# Fitting a nanobody to L-rhamnose mutarotase

Loops rich in proline and glycine pose a chemical problem for a binder: they offer few side chains to pair with, so a partner must cover shallow nonpolar patches while satisfying exposed backbone groups. This site on Sphingomonas L-rhamnose mutarotase combines such loops with strands and helical residues. The binder is a 112-residue nanobody. All structures and outcomes here are computed, not measured.

Target sequence: MTRALFALDLDNDPELIAAYEARHAPGSVWPEIVHDIRQRGYREMEIWRVANRLVMLAEIVPEGLTPSAPELQPIIDQWESEMDAYQRPIASGSPKWLPMTRIFALDEQPAA

Starting binder: EVQLVESGGGLVQAGGSLRLSCVASGIIVELTVMAWYRQPPGNERDWVATIIGDIITYADSVKGRFTVSRDNAKNTLYLQMNSLEPEDTATYYCWDFMRDIWGQGTLVTVSS

Here is the predicted structure of the unmutated complex.
Amino acid sequence: MTRALFALDLDNDPELIAAYEARHAPGSVWPEIVHDIRQRGYREMEIWRVANRLVMLAEIVPEGLTPSAPELQPIIDQWESEMDAYQRPIASGSPKWLPMTRIFALDEQPAA
Amino acid sequence: EVQLVESGGGLVQAGGSLRLSCVASGIIVELTVMAWYRQPPGNERDWVATIIGDIITYADSVKGRFTVSRDNAKNTLYLQMNSLEPEDTATYYCWDFMRDIWGQGTLVTVSS
Repeated sequence: MTRALFALDLDNDPELIAAYEARHAPGSVWPEIVHDIRQRGYREMEIWRVANRLVMLAEIVPEGLTPSAPELQPIIDQWESEMDAYQRPIASGSPKWLPMTRIFALDEQPAA
Repeated sequence: EVQLVESGGGLVQAGGSLRLSCVASGIIVELTVMAWYRQPPGNERDWVATIIGDIITYADSVKGRFTVSRDNAKNTLYLQMNSLEPEDTATYYCWDFMRDIWGQGTLVTVSS
């Protein structure tokens, strides 16, 4: 298991932010999307927000990362197309969700 | 266009070392999840290592012998392989998990 954090921005519009959150409420995410997430190697996943910034906290099985099943691709594409209305990627030409770098760990510091 | 090109494979004696390179274009290796895989002759691809941000995770079979590094200025991922054994014989691939893009592979043959 490896903890990984990813960042993504939303359009800074309160109505779109609220709608995005509603799309992720319990039971609102399409079952095929939830299945795809689990199959791809994510054991745990949470999405957190402050203002228009999202942070996804994930537990990943690094030896078990797998591409999406080809038969799921059409519904994944539809879901991602609908999410485009809310999301504003931080960097052009990269994945929407960008892996974050850990810059500080208390456990790595000398005793004080 | 996204392209990953592995190089540095060849024939080496057991106990020897090789350094593989994966040069990327059309993506930024720092801003995605990258992995090394290998496919022994006549077998399925086996996971070798994954790099997420600066966190690197290794398969037990290569831990302590193989080291992943990244040169962001050259947009290149490396696999340093030391203490090579005949069972390390395989075609080695780099993979961009987020985009599901594989390189063409580079063959490593370890003779006894």

Numbering is sequential along each chain, not by an antibody scheme. Initially, the binder's CDR2 and framework W47 gather around target P62, CDR1 touches target F6, and CDR3 reaches the loops around target L65 and P95. Each trial makes swaps in the binder and is compared with the parent sequence, the best design so far.

## Trial 1: I55->V/T57->F

Against the parent sequence, I55->V/T57->F likely loses on binding. In CDR2, F57 packs against target T2 and P62 but cannot keep threonine's hydrogen bond to T2, while V55 loses a faint touch on T2 and R3. New contacts elsewhere apparently do not compensate, and neither swap can be blamed alone.

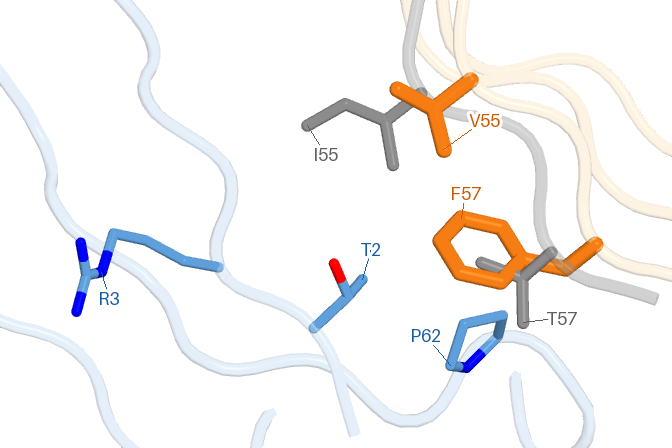
T57->F and I55->V near target T2, R3 and P62, with old side chains gray, new ones orange and target residues blue. Only one of the repeated predictions is pictured each time, with dashes for its possible hydrogen bonds; some don't hold up in repeat predictions, and the text doesn't count them.

## Trial 2: T50->M/T57->N

T50->M/T57->N yields a binder predicted to match the parent sequence. M50 gives up a hydrogen bond to the target's P62 backbone but packs against T2, P62 and L65, while N57 preserves the bond to T2. Added packing may offset lost polar contact.

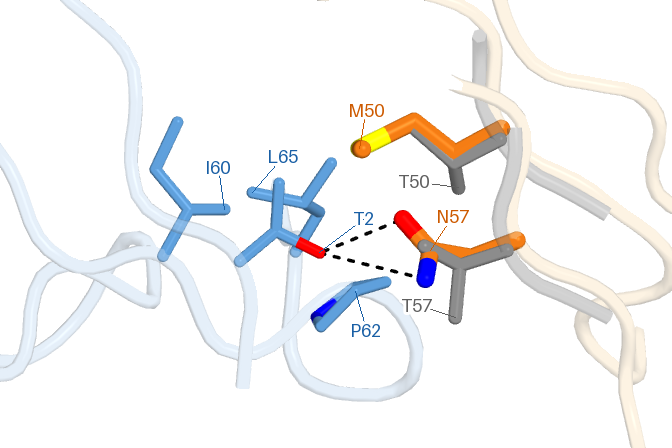
T50->M and T57->N with target T2, I60, P62 and L65.

## Trial 3: F97->Y

F97->Y sharply decreases predicted affinity. In CDR3, F97 lies against target R40, Y42 and L65. Adding a hydroxyl leaves no reliably modelled complex, so contacts cannot explain the loss.

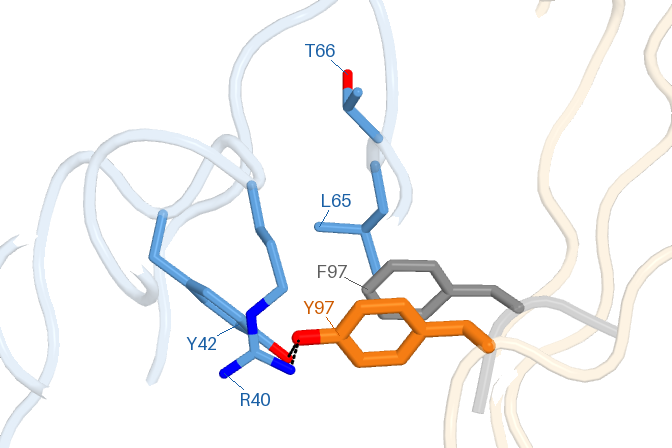
F97->Y with target R40, Y42, L65 and T66.

## Trial 4: M98->D

In prediction, M98->D is a neutral change. Aspartate packs against target P95 as methionine did. Elsewhere, binder W47 and T50 lose their hydrogen bonds to the target's P62 backbone, while Y37 gains one to the L65 backbone, an apparently even trade. The swap is not kept.

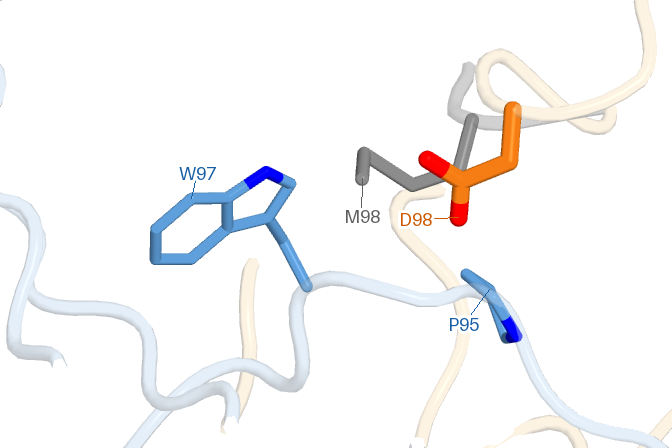
M98->D with target P95 and W97.

## Trial 5: T32->N/F97->Y

The T32->N/F97->Y form is predicted to grip far less tightly. T32, in CDR1, only grazes target P95 and P99. No dependable pose emerges, and F97->Y alone already has that effect on this parent sequence, so little is learned about N32.

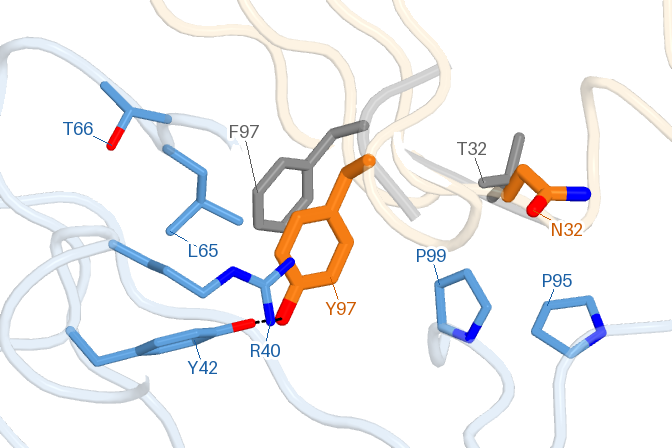
F97->Y and T32->N with target R40, Y42, L65, T66, P95 and P99.

## Trial 6: L31->F/D100->T

L31->F/D100->T likely loses heavily on binding. Binder L31 brushes target P95, L98 and P99, and D100 rests on target P67. Added bulk or lost charge could matter, but the model finds no convincing placement to distinguish them.

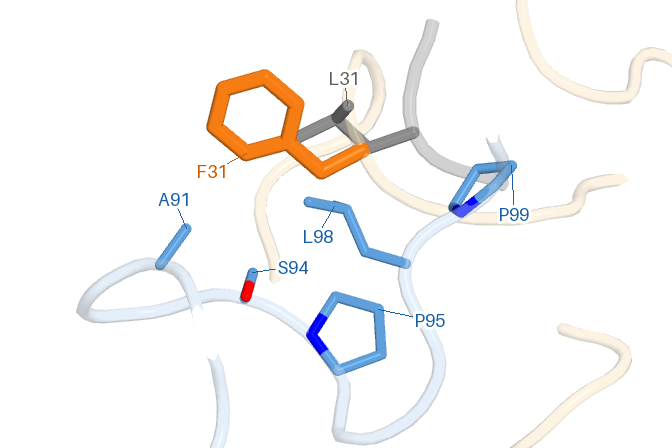
L31->F with target A91, S94, P95, L98 and P99.

## Trial 7: T50->Y/M98->V

T50->Y/M98->V yields a much looser binder in prediction. Y50 hydrogen-bonds to target T2 but abandons P62, while V98 still meets P95. Binder W47 and R99 also lose bonds to the target backbone. A rigid ring may fit at 50 less readily than flexible methionine, though valine could contribute.

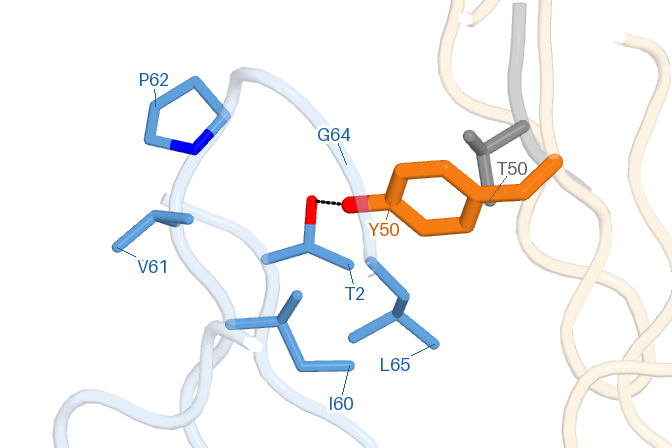
T50->Y with target T2, I60, V61, P62, G64 and L65.

## Trial 8: F97->I

F97->I greatly decreases computed affinity, and the binder's position becomes uncertain. Isoleucine remains nonpolar, but its branched shape may be a poor substitute for a flat ring against target R40, Y42 and L65.

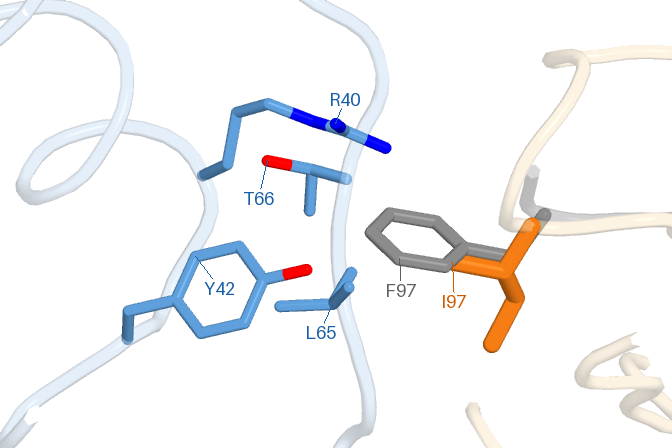
F97->I with target R40, Y42, L65 and T66.

## Trial 9: T32->Y/I55->Y

T32->Y/I55->Y is a large predicted setback. Both positions are peripheral, 32 near target P95 and P99, and 55 near T2 and R3. Large rings might crowd these edges, but no trustworthy structure shows it.

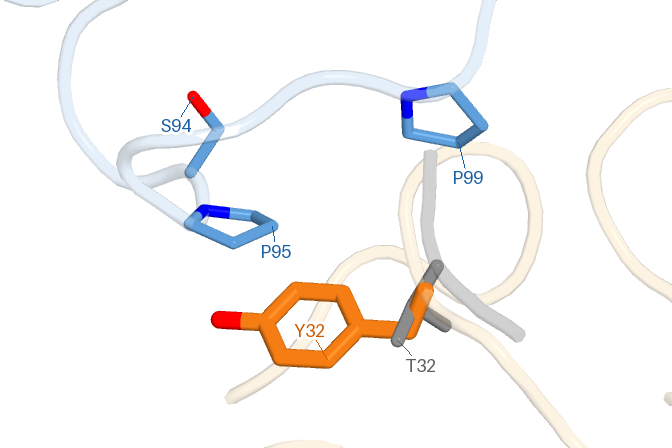
T32->Y with target S94, P95 and P99.

## Trial 10: V33->T

The V33->T form is expected to grip far less tightly. T33, in CDR1, still meets target F6 and adds P99, but binder T50 and T57 stop packing on P62, and F97 on Y42. The side chains are similar in size, so the likely cost is a hydroxyl replacing a methyl beside an aromatic ring.

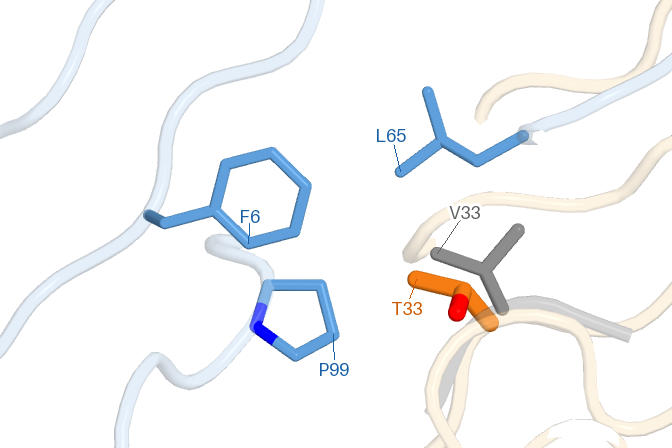
V33->T with target F6, L65 and P99.

## Trial 11: T32->N/R99->N

T32->N/R99->N likely loses by a wide margin on binding. N32 remains marginal. Binder R99 hydrogen-bonds to the target's G93 backbone and packs on S94, whereas shorter N99 only skims P95. Lost reach is a plausible cause, though not isolated.

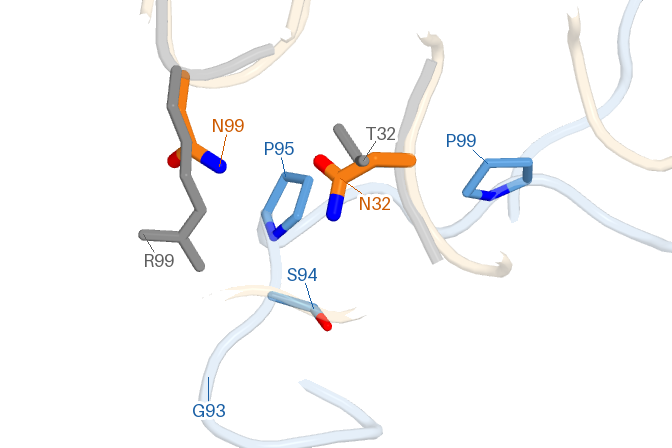
R99->N and T32->N with target G93, S94, P95 and P99.

## Trial 12: G53->N/W95->L

G53->N/W95->L yields a far looser predicted binder with no credible pose. Binder W95 spans target L65, T66 and P67, a stretch leucine would struggle to cover. G53, close to target P99 and M100, may also lack room for a side chain.

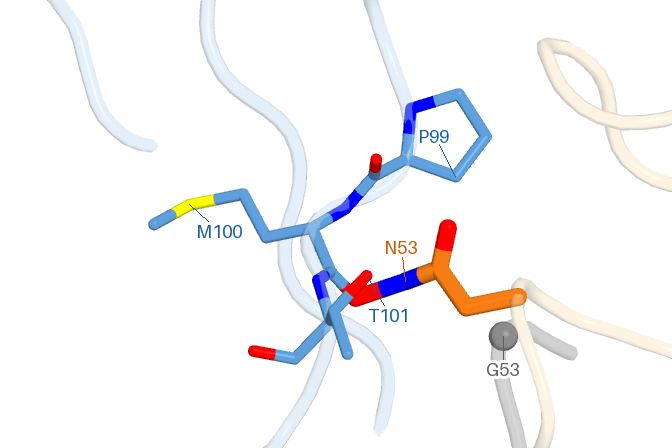
G53->N with target P99, M100 and T101.

## Trial 13: T57->M/M98->D

T57->M/M98->D increases predicted affinity. M57 surrenders the hydrogen bond to target T2 but packs across T2, I60 and P62, while D98 stays on P95. As in trial 4, bonds to the target's P62 backbone give way to one from binder Y37 to L65. Since M98->D alone is neutral, methionine's flexible nonpolar reach probably supplies the gain, perhaps in concert with D98. Both swaps enter the parent sequence.

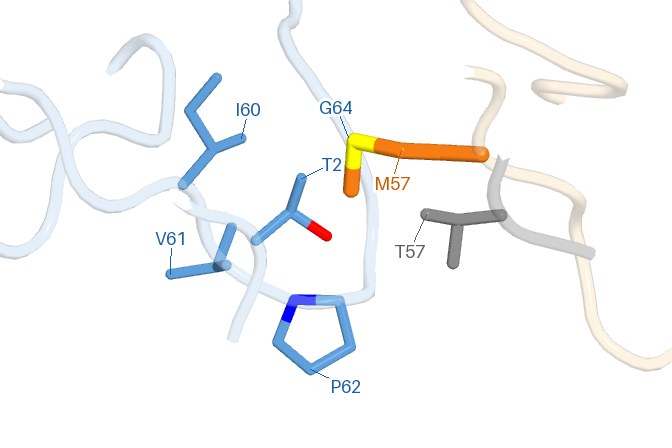
T57->M with target T2, I60, V61, P62 and G64.

## Trial 14: I28->A

I28->A is computed to be a neutral change. Shortening this CDR1 residue removes a slight contact with target S92, while binder R99 picks up a bond to the G93 backbone. Isoleucine seems to contribute little, and the parent sequence stands.

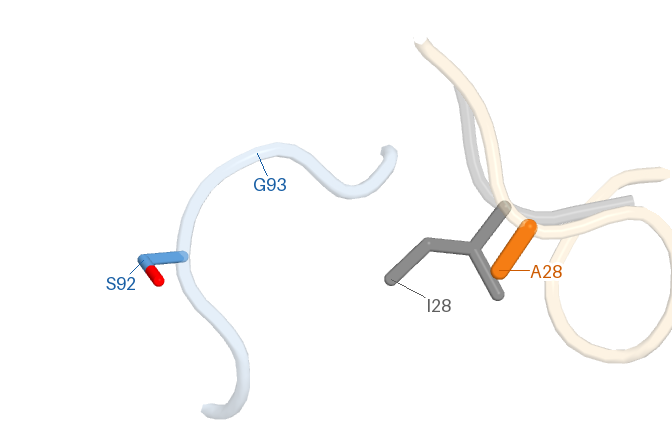
I28->A with target S92 and G93.

## Trial 15: F97->Y

The F97->Y form is now predicted to grip more tightly, and becomes the parent sequence. Y97 keeps the packing on target R40 and L65 and hydrogen-bonds to Y42. The same swap costs heavily in trial 3, so M57 and D98 may seat the binder in a way that gives the hydroxyl a partner.

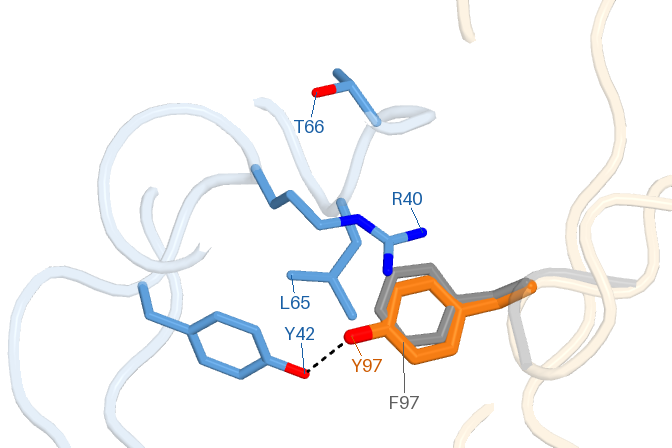
F97->Y with target R40, Y42, L65 and T66.

## Trial 16: Y97->Q

Against the parent sequence, Y97->Q likely loses on binding. Glutamine retains only target L65, releasing R40 and Y42. Binder W95 also loses L65, and W47 loses P62. Polarity without a ring appears insufficient here.

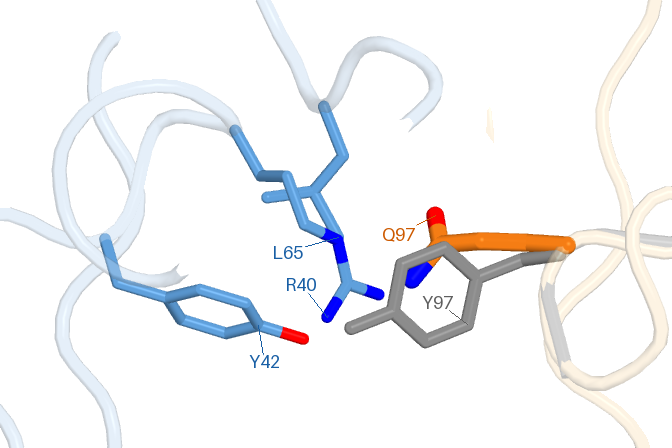
Y97->Q with target R40, Y42 and L65.

## Trial 17: L31->R/D100->N

L31->R/D100->N yields a binder predicted to equal the parent sequence. R31 keeps leucine's packing on target S94, hydrogen-bonds to it and reaches L98. N100, like aspartate in this parent, scarcely meets target P67 and Q73. Binder Y97 also bonds to R40. The added contacts bring no evident gain, perhaps because water competes for polar groups, and the swaps are not kept.

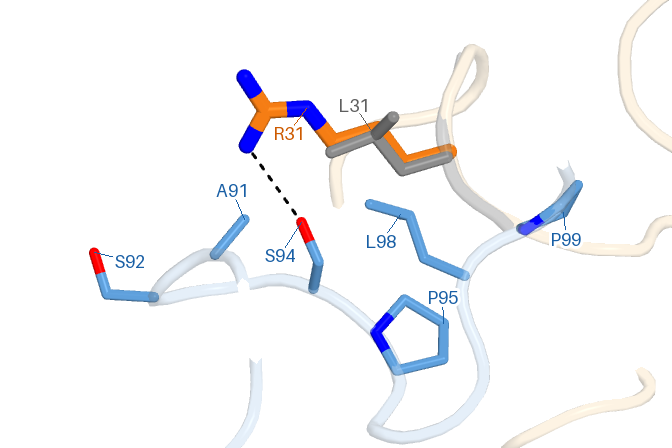
L31->R with target A91, S92, S94, P95, L98 and P99.

## What this target wants

The best design, from trial 15, carries T57->M/F97->Y/M98->D. Its interface is confidently modelled, and its predicted binding far exceeds that of the start.

Final binder: EVQLVESGGGLVQAGGSLRLSCVASGIIVELTVMAWYRQPPGNERDWVATIIGDIIMYADSVKGRFTVSRDNAKNTLYLQMNSLEPEDTATYYCWDYDRDIWGQGTLVTVSS

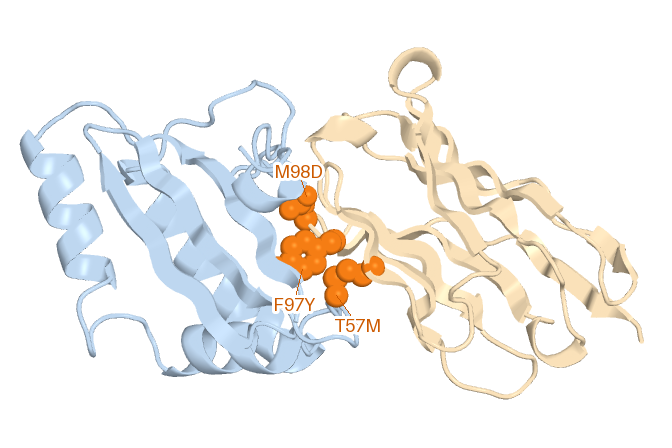
The final complex, with the target pale blue, the binder pale orange and the changed side chains as orange spheres.

The predictions favor nonpolar coverage of the target's strands and the loop from P62 to P67. On the binder, that means valine at 33 against F6, I52 against A4 and F6, and flexible methionine at 57 across T2, I60, P62 and G64. W47 and W95 lie along the loop, and Y37 bonds to its backbone, though none of these three is tested alone.

Binder position 97 favors an aromatic ring against target R40, Y42 and L65, with tyrosine preferred only once M57 and D98 are present. Position 98 accepts methionine or aspartate, and 28 tolerates shortening.

The predictions disfavor a hydroxyl at binder position 33 and isoleucine or glutamine at 97. Paired swaps also suggest caution with new rings at 31, 32, 50, 55 or 57, and with shortening W95 or R99. An added hydrogen bond does not guarantee a gain, and a swap's value can depend on the rest of the binder.